An arginine sits in a loop at one edge of this binding site, near a stretch of strand and a largely hydrophobic helix face. It belongs to the target, an integrase arm-type DNA-binding domain-containing protein from Snodgrassella, and the binder was a nanobody. Every structure and binding outcome described here was computed, not measured.

The target sequence, possibly a single domain: MAVHSGKRLTDSKLRNIAPNSNQLTSSSVAGLVFKPSSCTKGTGAWILHYYDKFSKKRTKLTLRHYPKMGIAAAEEEAKFLRAALK

The starting nanobody, numbered sequentially along the chain: QVQLVESGGGLVQAGGSLRLSCAASGRISDINAYAWFRQAPGKEREFVAAVIGTYITKYADSVKGRFTISRDNAKNTVFLQMNSLKPEDTAVYYCAASKVVLSGGSEEDVDYWGQGTQVTVSS

Co-folded model of the target and the binder:
Amino acid sequence: MAVHSGKRLTDSKLRNIAPNSNQLTSSSVAGLVFKPSSCTKGTGAWILHYYDKFSKKRTKLTLRHYPKMGIAAAEEEAKFLRAALK
Amino acid sequence: QVQLVESGGGLVQAGGSLRLSCAASGRISDINAYAWFRQAPGKEREFVAAVIGTYITKYADSVKGRFTISRDNAKNTVFLQMNSLKPEDTAVYYCAASKVVLSGGSEEDVDYWGQGTQVTVSS
């Protein structure tokens, strides 16, 4: 598993993010991305991409949405999920 | 737009076993987690178990080691195998589905509920 080097996520960046902007990758947790909303500024979904060892395909889990789930909470949850996926 | 239908409830003596089933139909492609909750008479509904994605599982402490959640992805069916049943397991058991991962076991995250199936454990 390779660790991706991505941009540091900050609340100032996320709360101003424009609808349909490009996804942002977490530098803290491999596979965790933020997908901006298609219609609402400053919101988006936390998504964890992973390899499903049973189906042998890459797939994803949707955690929750920003801002209700903040950056720290999303990264903590993604770490838990990645540990469980082993 | 998602329907959940539980089955397999009934009356069983303490120490016995039951297997609950939950058939999911409709627009299930967006579902990230399935779960079982239960509500005993006079009590609040509580989390029992969840399966996140295809194989990540979580359990309430009161059922760990006795209950096993699983899913048959081909048939869109979720199971709860309940062993070593106790009278305090008596409750209506609800199947739940969520478009998010249900990591906290909170019913706030549940998008769809089944009608419930009664489980009664006699002493």

At the start, the binder's N32 in CDR1 rested against target L61 and hydrogen bonded to the backbone of target T62. In CDR2, I52, Y55 and I56 covered hydrophobic target residues including L81, F54 and L85. In CDR3, V101 paired backbone to backbone with target T62, and D109 formed a salt bridge with the loop arginine, R64. Every edit below was made to the binder, on whichever design was then the running best.

N32S left the ranking about where it was. Serine gave up the contact with target L61 but kept the hydrogen bond to the T62 backbone, suggesting that a small polar side chain was enough here.

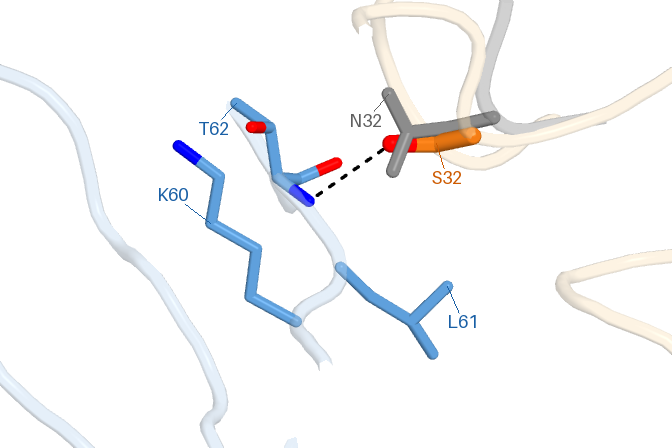
N32S beside target K60, L61 and T62, with the old side chain gray, the new one orange and target residues blue. The close-ups each come from a single predicted structure, whose polar contacts are dashed; the text counts only contacts that most of the models share.

N32R/K99M ranked far worse. No reliable structure of the complex emerged, so the new contacts were unknown. Arginine may have been too long for the space beside the strand, but the edit to K99, a CDR3 residue that had only grazed target T62, could also have contributed.

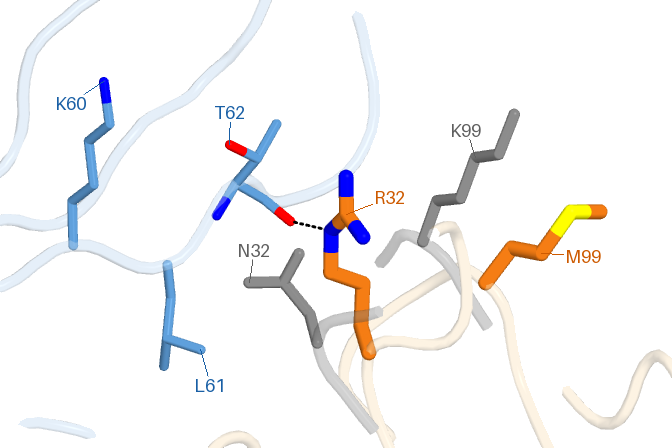
N32R/K99M near target K60, L61 and T62.

With Y55G, predicted affinity fell. The tyrosine had lain against target K53, F54 and L85 and hydrogen bonded to the L85 backbone. Glycine, having no side chain, made no lasting contact in its place, which probably explained the drop.

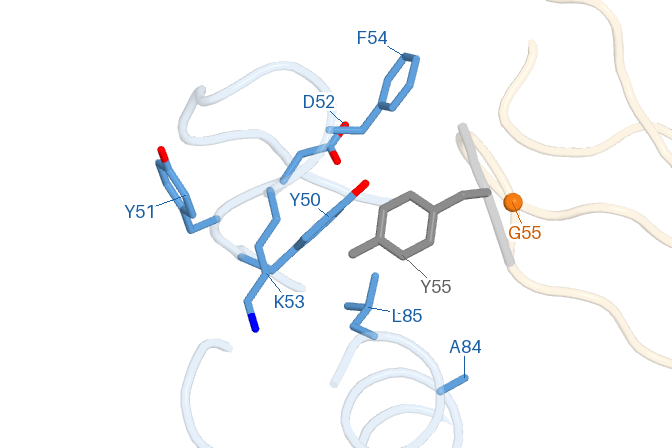
Y55G with target Y50 to F54, A84 and L85.

G53P, also in CDR2, ranked lower. Glycine had just brushed target Y50 and L61. Proline settled against L61, but the binder's neighboring I52 lost target L81, as though the rigid ring had bent the loop out of position.

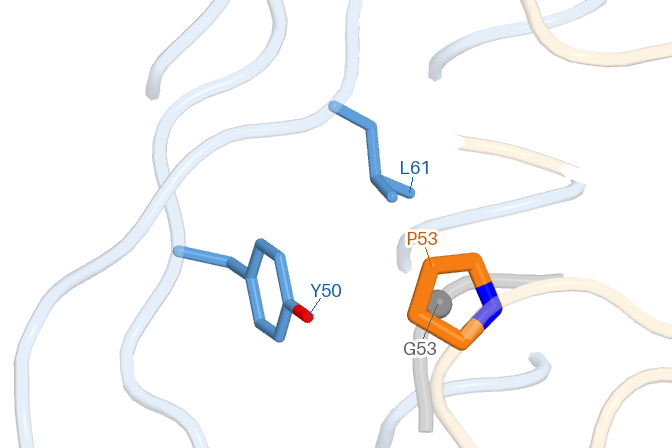
G53P next to target Y50 and L61.

N32H was predicted to destabilize the complex. Histidine kept the contact with target L61 and lost the bond to the T62 backbone, the reverse of serine's trade. The comparison pointed to the hydrogen bond as the more valuable interaction.

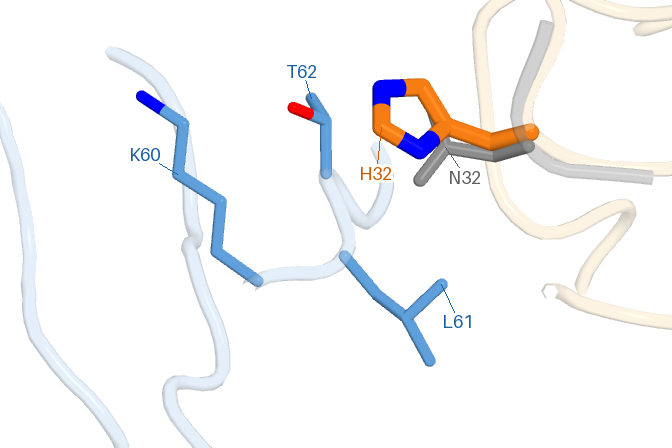
N32H beside target K60, L61 and T62.

The N32P/I52L design ranked far lower, and it could not be placed on the target with confidence. Proline has no donor for the bond to target T62, and leucine branches differently from the isoleucine that had fitted against target L61 and L81. Either edit could have been responsible.

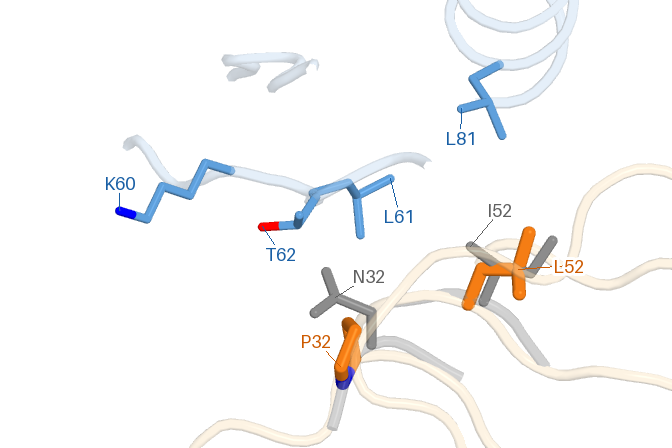
N32P/I52L with target K60, L61, T62 and L81.

I56V/V101T ranked better and became the running best. The smaller V56 still met target A84 and L85 on the helix and also reached F80. T101 kept valine's contacts with target L61, T62 and L63, while its hydroxyl allowed a hydrogen bond to target E77. Elsewhere, the binder's E108 gained a salt bridge with target R64. Because the edits came together, neither could be credited alone.

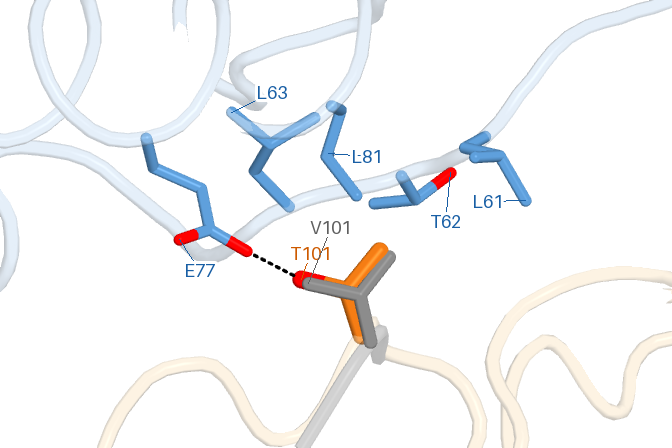
V101T among target L61, T62, L63, E77 and L81.

Predicted affinity fell sharply with V56F. The ring touched target F80, L81 and A84 but no longer L85. The binder's I52, K58 and V100 also lost their respective contacts with target L81, F80 and T62, suggesting that the extra bulk wedged the surfaces apart.

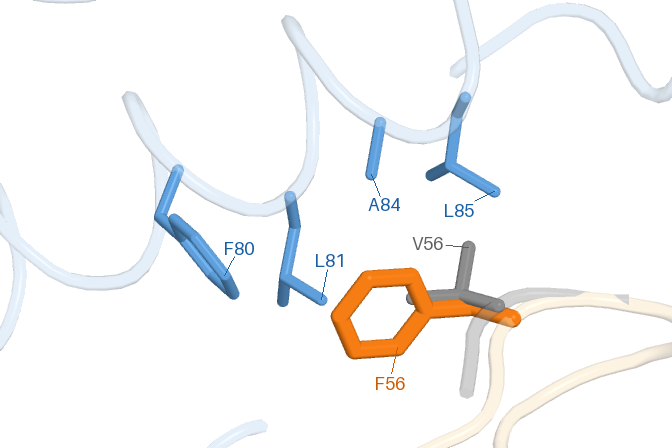
V56F against target F80, L81, A84 and L85.

T57I made little difference to the ranking and was not kept. This CDR2 threonine had only skimmed target F80, and isoleucine found no consistent partner, as might be expected at the fringe of an interface.

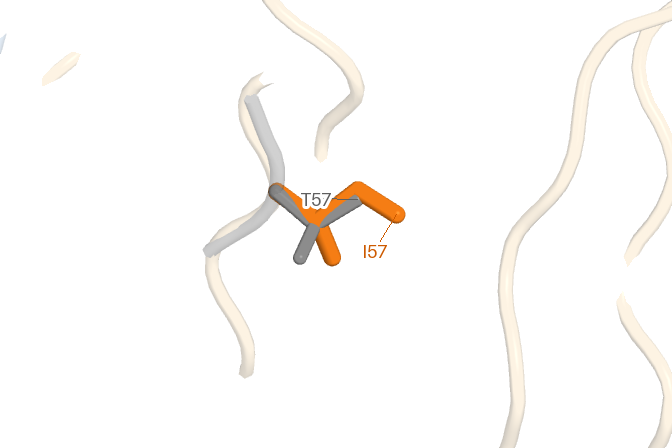
T57I, with no target residue near enough to be drawn.

S103R/E108Q, both in CDR3, ranked far worse. Serine had sat against target E77, and arginine extended that contact to M69 and R64, bringing two positive charges close. Glutamine gave up E108's salt bridges with target R64 and K68, and the binder's V100 slipped off target T62. Both edits made the loop more positive beside a basic patch, a plausible shared cause.

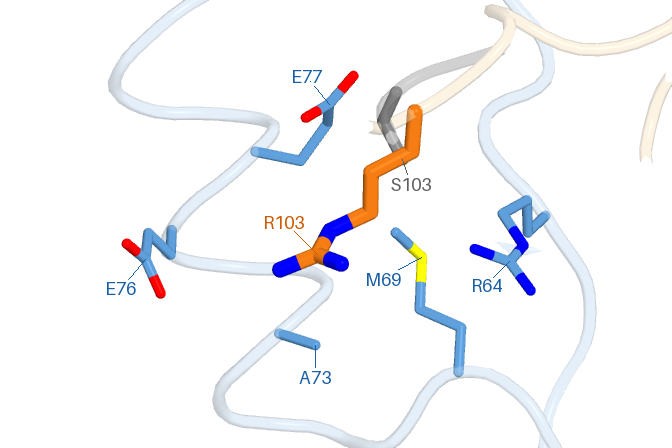
S103R with target R64, M69, A73, E76 and E77.

After V100T, predicted affinity was essentially unchanged, so valine stayed. It had spanned target T62, L63 and R64, whereas the similarly shaped but more polar threonine touched only L63. A new salt bridge between the binder's K58 and target E77 may have offset the loss.

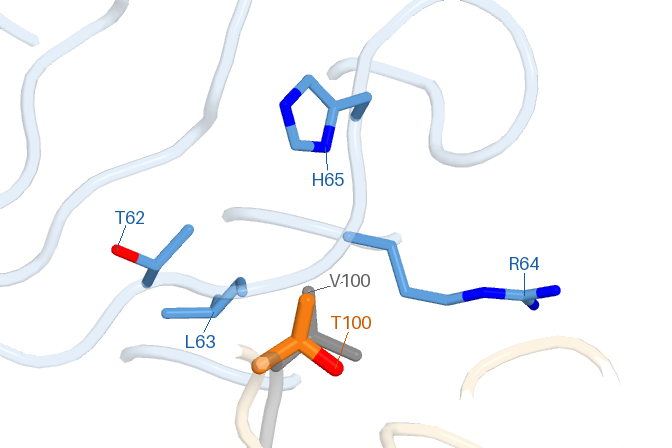
V100T along target T62, L63, R64 and H65.

V100T/T101V ranked about level with the running best and did not replace it. Here T100 lay against target T62 and L63 and hydrogen bonded to the L63 backbone. V101 exchanged its hydrogen bond to target E77 for packing against E77 and L81. The binder's K58 again paired with E77, while its D109 stopped packing against target R64. Since V100T alone had fared similarly, valine and threonine seemed interchangeable at 101, at least in this setting.

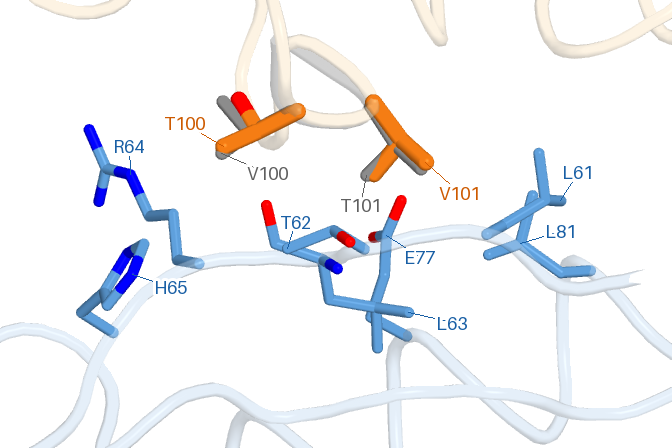
V100T/T101V with target L61 to H65, E77 and L81.

N32L/E108Q was predicted to destabilize the complex greatly, and it yielded no trustworthy binding arrangement. Leucine cannot donate a side-chain hydrogen bond to target T62, and glutamine lacks the charge for salt bridges with target R64 and K68. Both losses may have mattered.

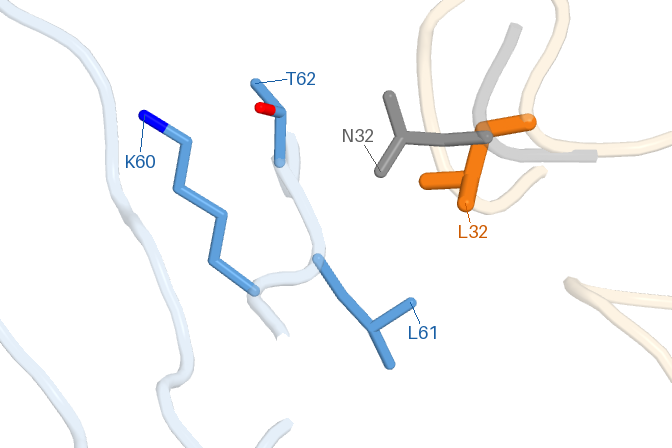
N32L near target K60, L61 and T62.

N32I ranked worse. Like histidine, isoleucine stayed against target L61 without bonding to the T62 backbone. Added packing between the binder's E108 and target K68 apparently did not compensate.

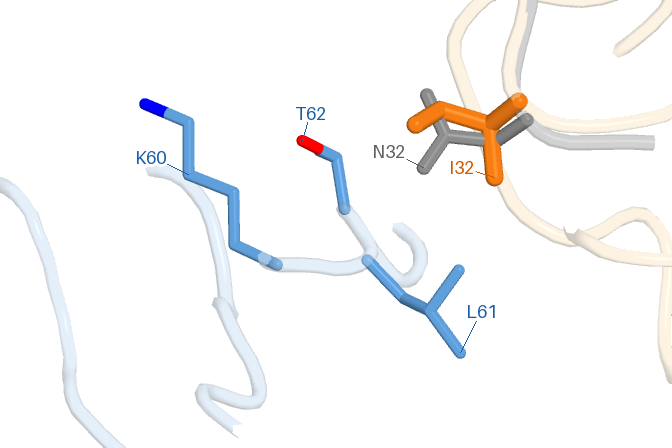
N32I beside target K60, L61 and T62.

G53P, now on the I56V/V101T background, ranked far lower. Proline again turned a glancing contact with target L61 into a firmer one, but the binder's I52 lost L61 and its T54 lost a hydrogen bond to target D52. Proline had disturbed its neighbors in both backgrounds, so the loop probably relied on glycine's backbone freedom.

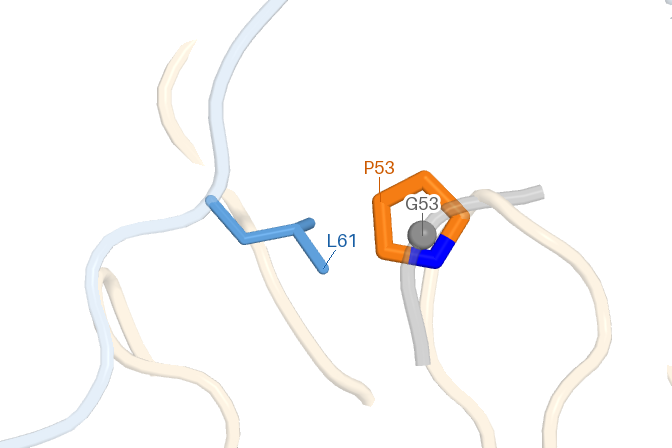
G53P against target L61.

With V100I, predicted affinity rose, and the edit joined the running best. Isoleucine touched the same target residues as valine, T62, L63 and R64, so the contacts alone did not explain the gain. Its extra carbon may have filled the space more snugly.

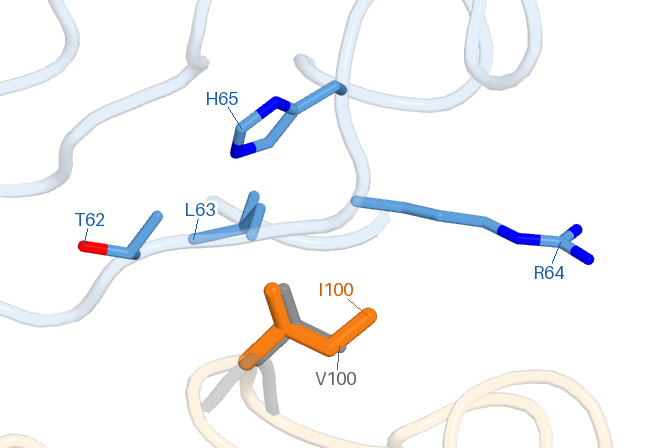
V100I along target T62, L63, R64 and H65.

S103V/S106R ranked higher, and both edits were carried forward. Valine gave up the hydrogen bond that S103 had by then formed with target E77, but it nestled against E77, F80 and L81, a sensible match for a largely hydrophobic helix face. S106 had hardly reached target R64, whereas arginine lay against it despite their like charges. The binder's E108 also lost its salt bridge with target K68. The added packing may have outweighed these costs, though each edit's share was unclear.

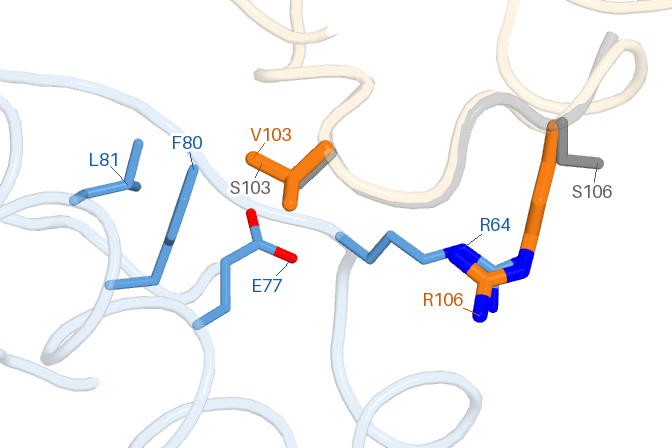
S103V/S106R with target R64, E77, F80 and L81.

N32Q/R106S ranked worse. The longer glutamine kept its contact and hydrogen bond with target T62 but left L61, while serine at 106 lost touch with target R64. The drop could have come from either edit, so it did not establish that R106 was helpful.

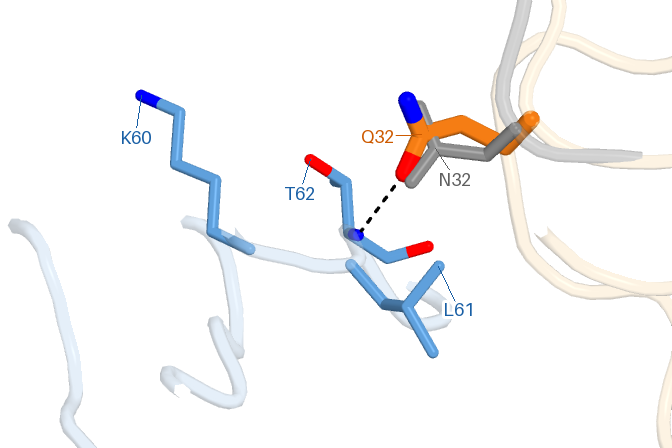
N32Q near target K60, L61 and T62.

The best design overall carried I56V/V100I/V101T/S103V/S106R. It ranked far better than the starting nanobody, and its interface was predicted with confidence.

Its sequence: QVQLVESGGGLVQAGGSLRLSCAASGRISDINAYAWFRQAPGKEREFVAAVIGTYVTKYADSVKGRFTISRDNAKNTVFLQMNSLKPEDTAVYYCAASKITLVGGREEDVDYWGQGTQVTVSS

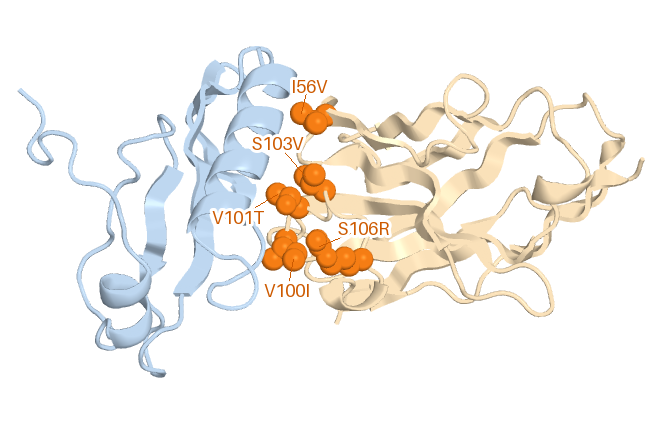
The whole final complex, with the target pale blue, the binder pale orange and the side chains that differ from the start as orange spheres.

Along the target's strand, the predictions favored a binder that hydrogen bonded to T62, both through the backbone of position 101 and through a compact polar side chain at 32, either asparagine or serine. Threonine or valine suited 101, and isoleucine did best of those tried at 100. Toward the helix, they favored modest branched side chains in the binder's I52, V56 and V103, with Y55 covering target F54 and L85 and T54 bonding to target D52. Around target R64, the best design kept the acidic E108 and D109 and accommodated R106.

The predictions argued against proline at 53, glycine at 55, a bulky ring at 56, and side chains at 32 that gave up the hydrogen bond. Arginine at 103 and a neutral residue at 108 also looked risky, although they were tried only alongside other edits.